Client: The target is methionyl-tRNA formyltransferase from Nitrincola nitratireducens, and the binder is a nanobody. What site does it cover?

Target sequence: MHLARHVRGLNPWPVAWCQLNDQILRVWDAQAIDTNTPHAEPGTLVAITKEQLIIAVGEGALALNTIQLPGHKAQPVSALLNGKHPFLLQQRFY

Starting nanobody: DVQLVESGGGLVQPGGSLRLSCAASGRTSSIKSVGWFRQAPGKEREFVVAIPVPLKGNDAVSLEGRFTISRDNAKNTVYLQINSLRPEDTAVYYCASKLRDSYYGASSPEDYDYWGQGTLVTVSS

Here is the predicted structure of the unmutated complex.
Amino acid sequence: MHLARHVRGLNPWPVAWCQLNDQILRVWDAQAIDTNTPHAEPGTLVAITKEQLIIAVGEGALALNTIQLPGHKAQPVSALLNGKHPFLLQQRFY
Amino acid sequence: DVQLVESGGGLVQPGGSLRLSCAASGRTSSIKSVGWFRQAPGKEREFVVAIPVPLKGNDAVSLEGRFTISRDNAKNTVYLQINSLRPEDTAVYYCASKLRDSYYGASSPEDYDYWGQGTLVTVSS
């Protein structure tokens, strides 16, 4: 819920953030997807594509394009998905 | 063991649509996720999308662009709807299943346990 409220309608300024596994992630680039509302709880990782993490929100979904893990540079999701990463389908982002 | 069968491929005109199906049988309760991959002639296999299975409901998830992925839990079937087809979508489309959660890439073919034989999509004018 916190991420959806902060990132909806946002550009890179200001940087939004969310929590995954008790860690704070910064979201540098995200995009609202005008789609049917998934039945998953808000914050649930409902799909992974080559370049995006798709997160359920209250109305529609949020596609995350660029994120920053703690202690690392901001990276495109595509780069993060090439190696070991913390994302599991059905996890909740807060 | 899990068996996966893709269907729904065919020859279509640019701008058309297809719905690909991935029907699972066997130990389907063990499946944690399903991914779609495609391989165009002369190219390496490319990751398209992955979703959890099971997820509550029979949600459709619209992806950026022209793809929608959905599922029918009662039929153990995952669907990939491809709209506004282009010649570059020509490929053999494969579905694959994982039986375990993995921190490696939904995008890594090596992490998938079972694969279908593929269904050919040809987009030509």

Consultant: Numbering each chain sequentially, the site centres on the target's strand and loop from Val46 to Lys50, met by the binder's CDR2 and framework. CDR2 also reaches target His39 and Gln90, while CDR3 lies near target His85. All structures and binding effects here are a prediction model's presumably reasonable guesses, not measurements. Each step mutates the template, meaning the best design so far.

Client: The first step is Ile51Tyr + Pro52Ser + Gly105His. What happens?

Consultant: Predicted binding is essentially unchanged, so the template stays. Unlike proline, binder Ser52 has a backbone NH, and it forms a backbone hydrogen bond with target Val46. Losses elsewhere, including bonds to the backbone of target His39 and His85, may offset that gain.

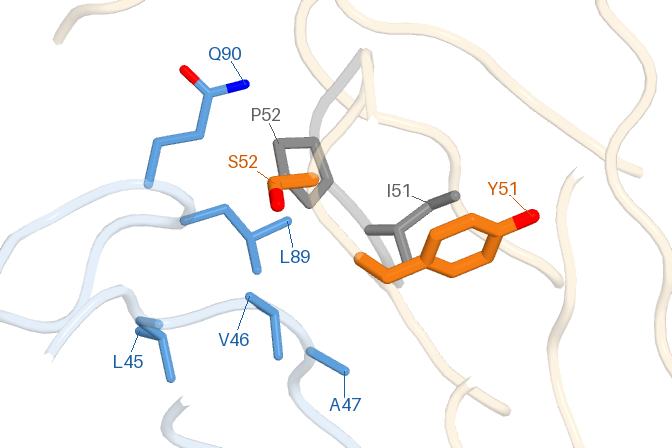
Pro52Ser and Ile51Tyr near target Val46, Ala47 and Gln90, with old side chains gray, new ones orange and target residues blue. Dashes in these pictures mark polar contacts in a single prediction; some don't hold up in repeat predictions, and the text doesn't count them.

Client: What about Leu55Tyr + Asp59Lys + Ala106Phe?

Consultant: Predicted affinity falls. The original residues touch target Val46, His39 and Ile48 respectively, but the variant cannot be placed reliably. Reversing the charge of binder Asp59, which hydrogen-bonds to target His39, is one possible cause.

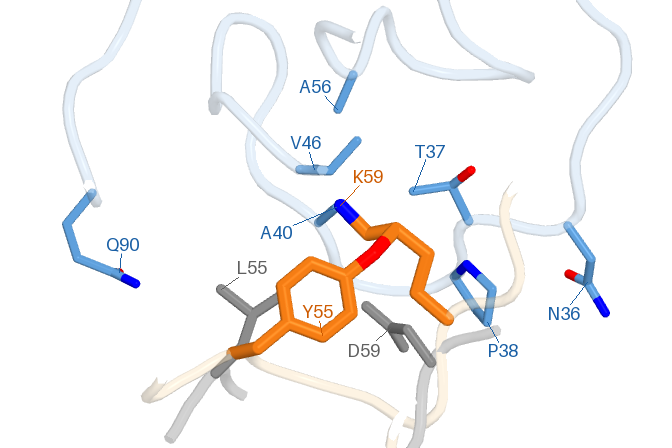
Asp59Lys and Leu55Tyr with target Thr37, Pro38 and Val46.

Client: And Ile51Tyr + Ser102Pro + Gly105Asn?

Consultant: It underperforms heavily in silico. In the template, binder Ile51 rests on target Ala47 and the other two positions only graze the target. The variant has no dependable placement. Proline may distort CDR3, but the contacts cannot say.

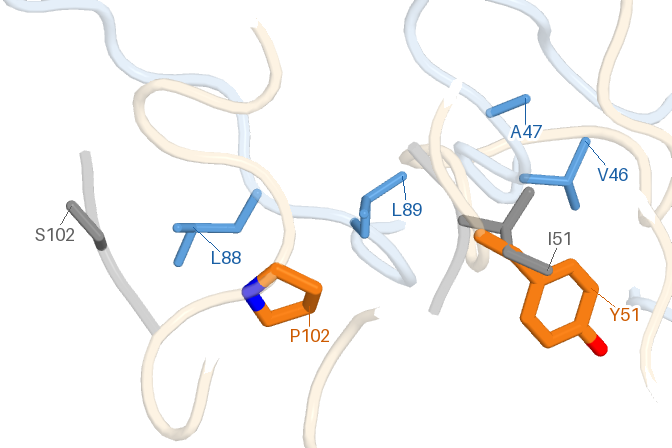
Ile51Tyr and Ser102Pro, laid onto the earlier pose, near target Ala47 and Leu88.

Client: How does Leu55Pro + Asp101Tyr + Tyr104Lys fare?

Consultant: Predicted binding is reduced. Binder Tyr104 lies against target Lys84, so a lysine there might be repelled, and proline might strain CDR2 beside target Val46. The new arrangement is too uncertain to confirm either idea.

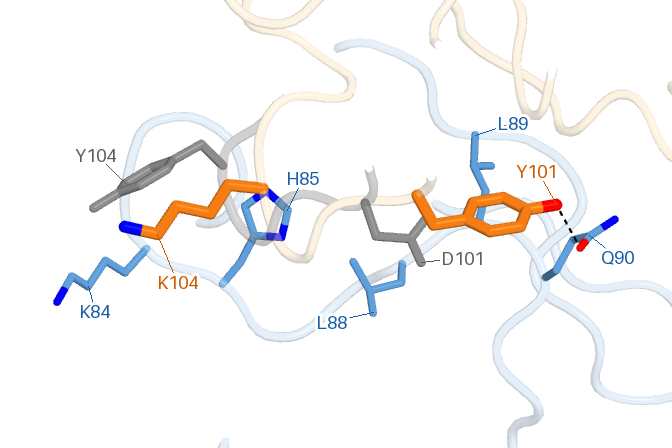
Tyr104Lys and Asp101Tyr with target Lys84, His85 and Leu88.

Client: What does Leu55Phe + Tyr103Phe do?

Consultant: Predicted affinity holds about level. The binder shifts, and its residue 103 trades backbone-mediated bonds with target His85 for a hydrophobic patch of target Leu45, Ile48 and Leu53. That suits phenylalanine, but CDR2 loses packing against target Ala47, Leu89 and Gln90, perhaps cancelling the benefit.

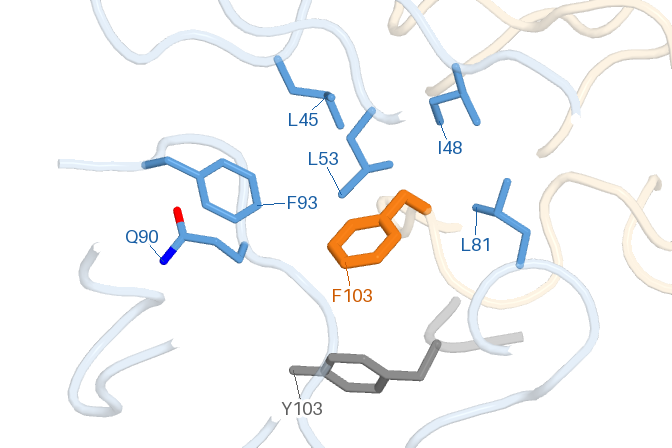
Tyr103Phe, with the old binder laid onto the new pose, near target Leu45, Ile48 and Leu53.

Client: And Tyr103His + Tyr104Phe?

Consultant: Predicted binding is about the same. Binder Phe104 keeps the contact with target Lys84 without a hydroxyl. Binder His103 loses the hydrogen bonds to target His85, suggesting they are dispensable, though new packing of binder Leu63 against target Ile54 may compensate.

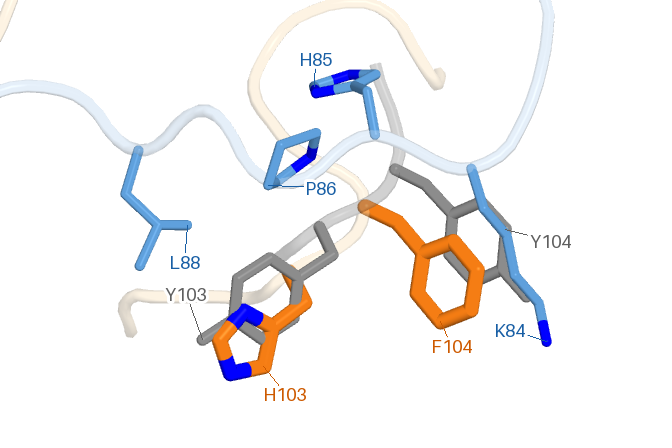
Tyr103His and Tyr104Phe beside target Lys84, His85, Pro86 and Leu88.

Client: Next is Leu55Phe + Lys56Val + Tyr103Asn.

Consultant: It roughly ties the template in silico. Binder Val56 settles against target His39, while binder Phe55 leaves target Val46 and binder Asn103 only brushes target His85 and Leu88. Position 103 apparently does not require an aromatic ring.

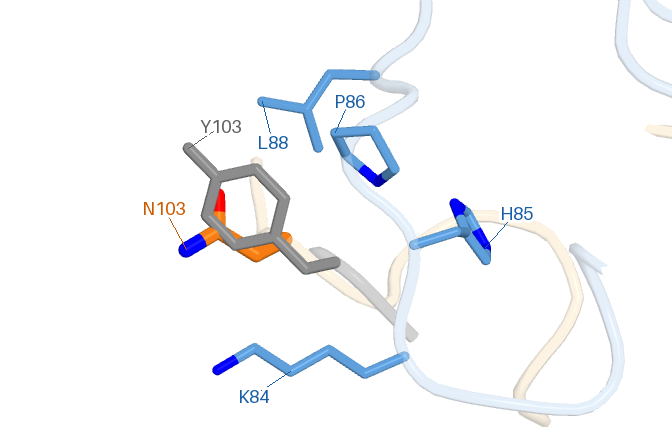
Tyr103Asn beside target His85, Pro86 and Leu88.

Client: What comes of Lys32Tyr + Tyr104Ser?

Consultant: Predicted affinity rises, and this becomes the template. Binder Lys32 has no stable partner, whereas tyrosine hydrogen-bonds to the backbone of target Leu89 and leans on target Gln90. The small binder Ser104 merely skims target Leu88. The new CDR1 contact is a plausible cause, but neither mutation is tested alone.

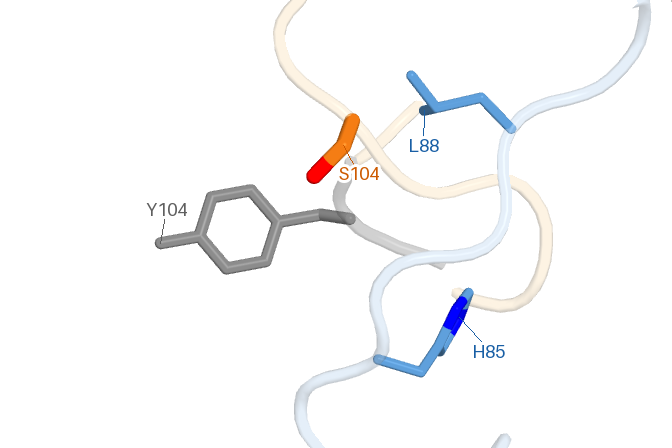
Tyr104Ser, with the old binder laid onto the new pose, near target His85 and Leu88.

Client: From that template, what about Lys56Val + Asp59Gln?

Consultant: Predicted affinity is lower. Binder Asp59 hydrogen-bonds to both the side chain and backbone of target His39. The longer, neutral glutamine loses those bonds, and binder Val56 finds no lasting contact. A short carboxylate seems to suit this target loop.

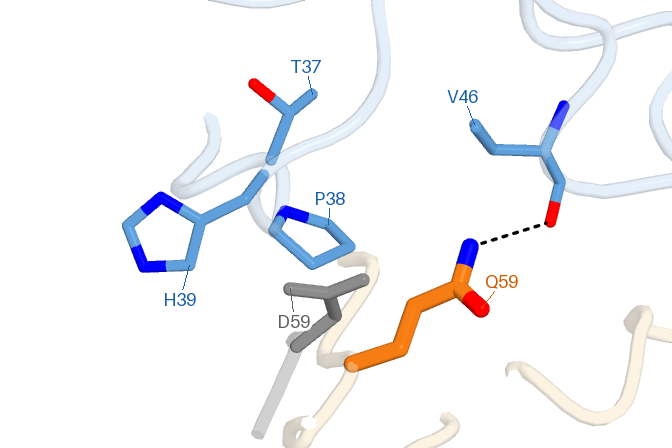
Asp59Gln with target Pro38, His39 and Val46.

Client: And Tyr32Phe + Pro52Gln?

Consultant: This pair underperforms in silico. Lacking the hydroxyl, binder Phe32 still packs but no longer hydrogen-bonds to target Leu89. Binder Gln52 gains the backbone bond to target Val46 yet loses contact with target Leu89, so its long polar side chain may fit poorly.

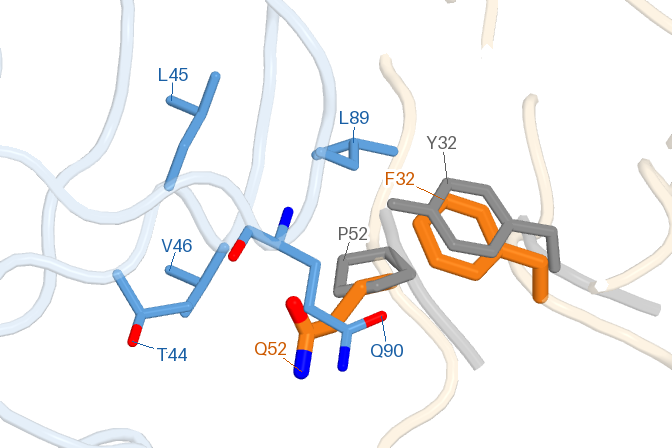
Pro52Gln and Tyr32Phe near target Val46, Leu89 and Gln90.

Client: How about Gly105Phe + Ser107His?

Consultant: Predicted binding is reduced, although the new rings add packing against target Leu81, Lys84 and His85. Elsewhere, binder Glu64 loses its hydrogen bond to target Gln31 and sits near target Glu51. Repulsion between those acids, or the loss of glycine's flexibility, may outweigh the packing.

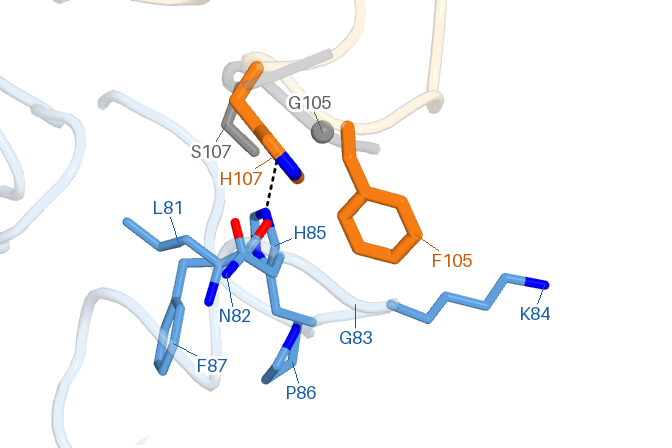
Ser107His and Gly105Phe along target Leu81, Lys84 and His85.

Client: What happens with Ala50Met + Pro52Leu?

Consultant: Predicted affinity falls. Both larger side chains add contact along target Leu45 to Ile48, but binder Val48 loses its backbone bond to target Lys50, and binder Tyr32 its bond to target Leu89. Bulk against this strand may disturb the neighbouring fit.

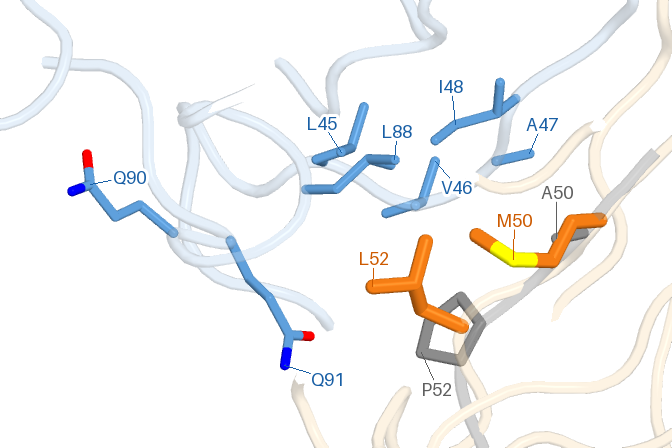
Pro52Leu and Ala50Met against target Leu45 to Ile48.

Client: And Tyr32Trp + Ala50Trp + Asn58Leu?

Consultant: Predicted affinity is far lower, and no trustworthy placement emerges. Binder Ala50 pairs backbone to backbone with target Ile48, where tryptophan may simply not fit. The other mutations, one removing the hydrogen-bonding binder Tyr32, could also contribute.

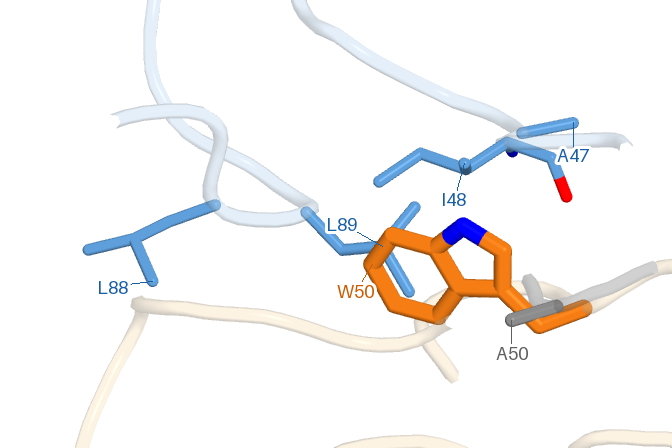
Ala50Trp, laid onto the earlier pose, near target Ala47, Ile48 and Leu89.

Client: What does Tyr32Asn + Gly57Tyr give?

Consultant: Predicted binding is about unchanged, and the template stays. The shorter binder Asn32 loses the bond to target Leu89. Binder Tyr57 now rests against target His39, and binder Leu55 against target Gln90, which may balance the loss.

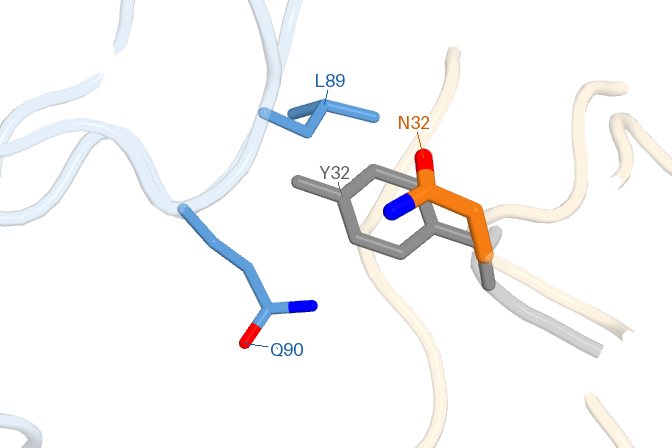
Tyr32Asn beside target Leu89 and Gln90.

Client: Next is Pro52Ala + Ser107Thr.

Consultant: It outperforms the template in silico and replaces it. Binder Ala52 makes the backbone bond to target Val46 while keeping proline's packing against target Val46, Leu89 and Gln90. Binder Thr107 packs against target Leu81, where serine makes a hydrogen bond. Alanine plausibly offers a backbone NH without bulk, though threonine may share the credit.

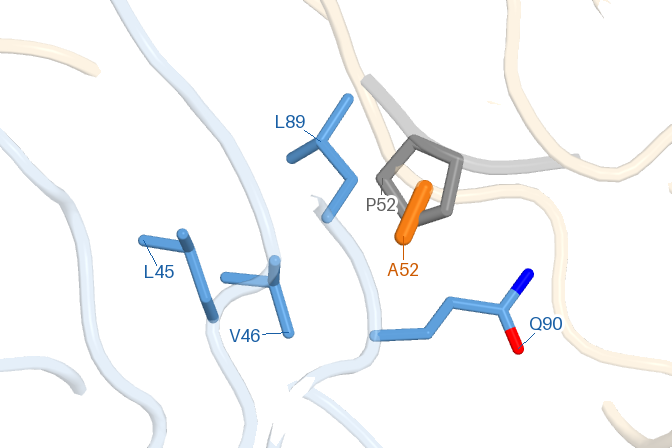
Pro52Ala among target Leu45, Val46, Leu89 and Gln90.

Client: And Tyr32Glu + Pro54Asn + Tyr103Arg?

Consultant: Predicted binding is improved, so all three carry forward. Their own contacts explain little: binder Glu32 loses the bond to target Leu89 while keeping its backbone bond to target Gln90, and binder Asn54 and Arg103 remain peripheral. The gain may be indirect, since binder Ser104 now bonds to the backbone of target His85, and binder Leu55 and Ala106 meet target Gln90 and Ile48 respectively.

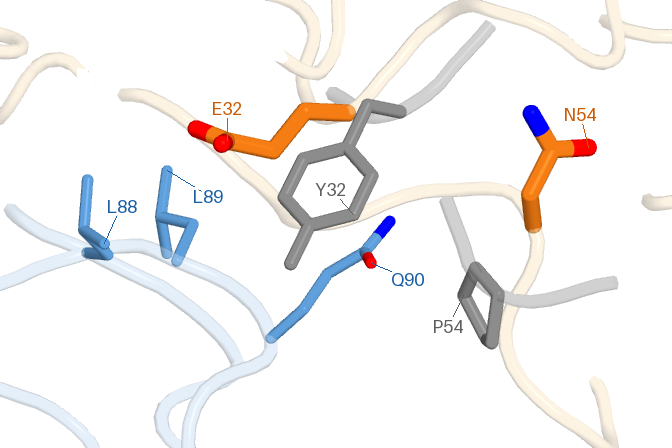
Tyr32Glu and Pro54Asn near target Leu88, Leu89 and Gln90.

Client: What about Ala52Ile + Gly105Asn?

Consultant: Predicted affinity falls. Binder Ile52 keeps alanine's partners, and binder Asn105 gains contact with target His85. However, the backbones of binder Glu32 and Val53 lose their bonds to target Gln90, which bonds to binder Asn54 instead. The branched isoleucine may crowd that corner.

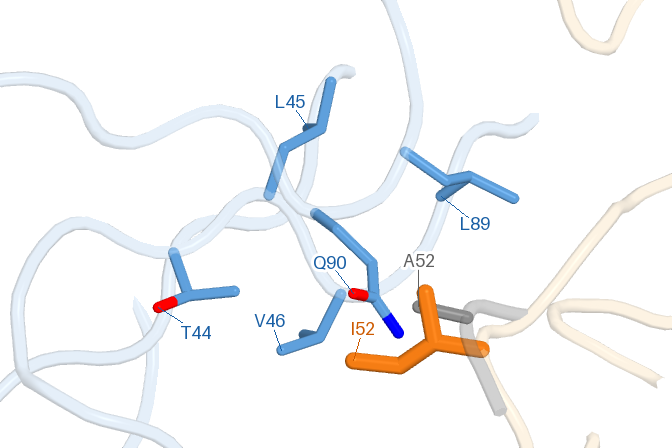
Ala52Ile among target Val46, Leu89 and Gln90.

Client: Which design is best overall?

Consultant: The one carrying Lys32Glu + Pro52Ala + Pro54Asn + Tyr103Arg + Tyr104Ser + Ser107Thr relative to the start. Its predicted binding is greatly improved, and its interface is modelled with confidence.

Final sequence: DVQLVESGGGLVQPGGSLRLSCAASGRTSSIESVGWFRQAPGKEREFVVAIAVNLKGNDAVSLEGRFTISRDNAKNTVYLQINSLRPEDTAVYYCASKLRDSRSGATSPEDYDYWGQGTLVTVSS

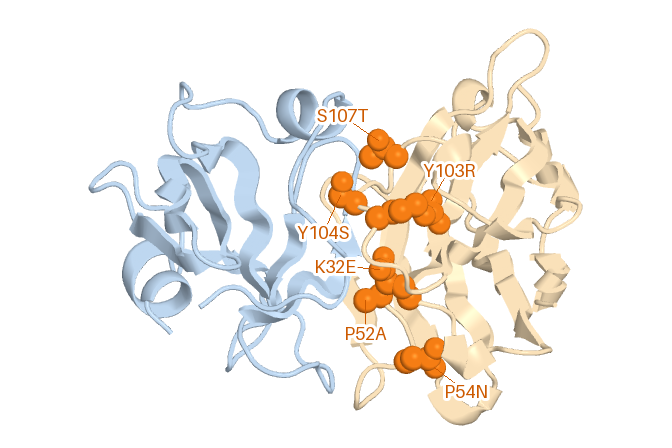
The final complex, with the target pale blue, the binder pale orange and side chains that differ from the start as orange spheres.

Client: So what does this target want from a binder?

Consultant: The predictions favor backbone pairing with its strand, through small residues at binder positions 50 and 52 facing target Ile48 and Val46. Alanine serves at both. Every replacement for binder Pro52 makes the backbone bond, but the variants with glutamine, leucine or isoleucine underperform, so the bond alone seems insufficient.

They also favor aspartate at binder 59, bonding to the loop at target His39, and backbone bonds from binder 32 and 53 to target Gln90. Small hydroxyl residues at binder 104 and 107 reach the backbone of target His85 and Leu81. In the framework, binder Phe47 covers target Ile48 to Lys50, and binder Glu46 forms a salt bridge with target Lys50, though no step tests either.

Binder positions 32 and 103 accept varied side chains. The predictions disfavor bulk at binder 50 and 52, replacing binder Asp59, and possibly new prolines in the binding loops. Since every step combines mutations, these preferences remain inferences.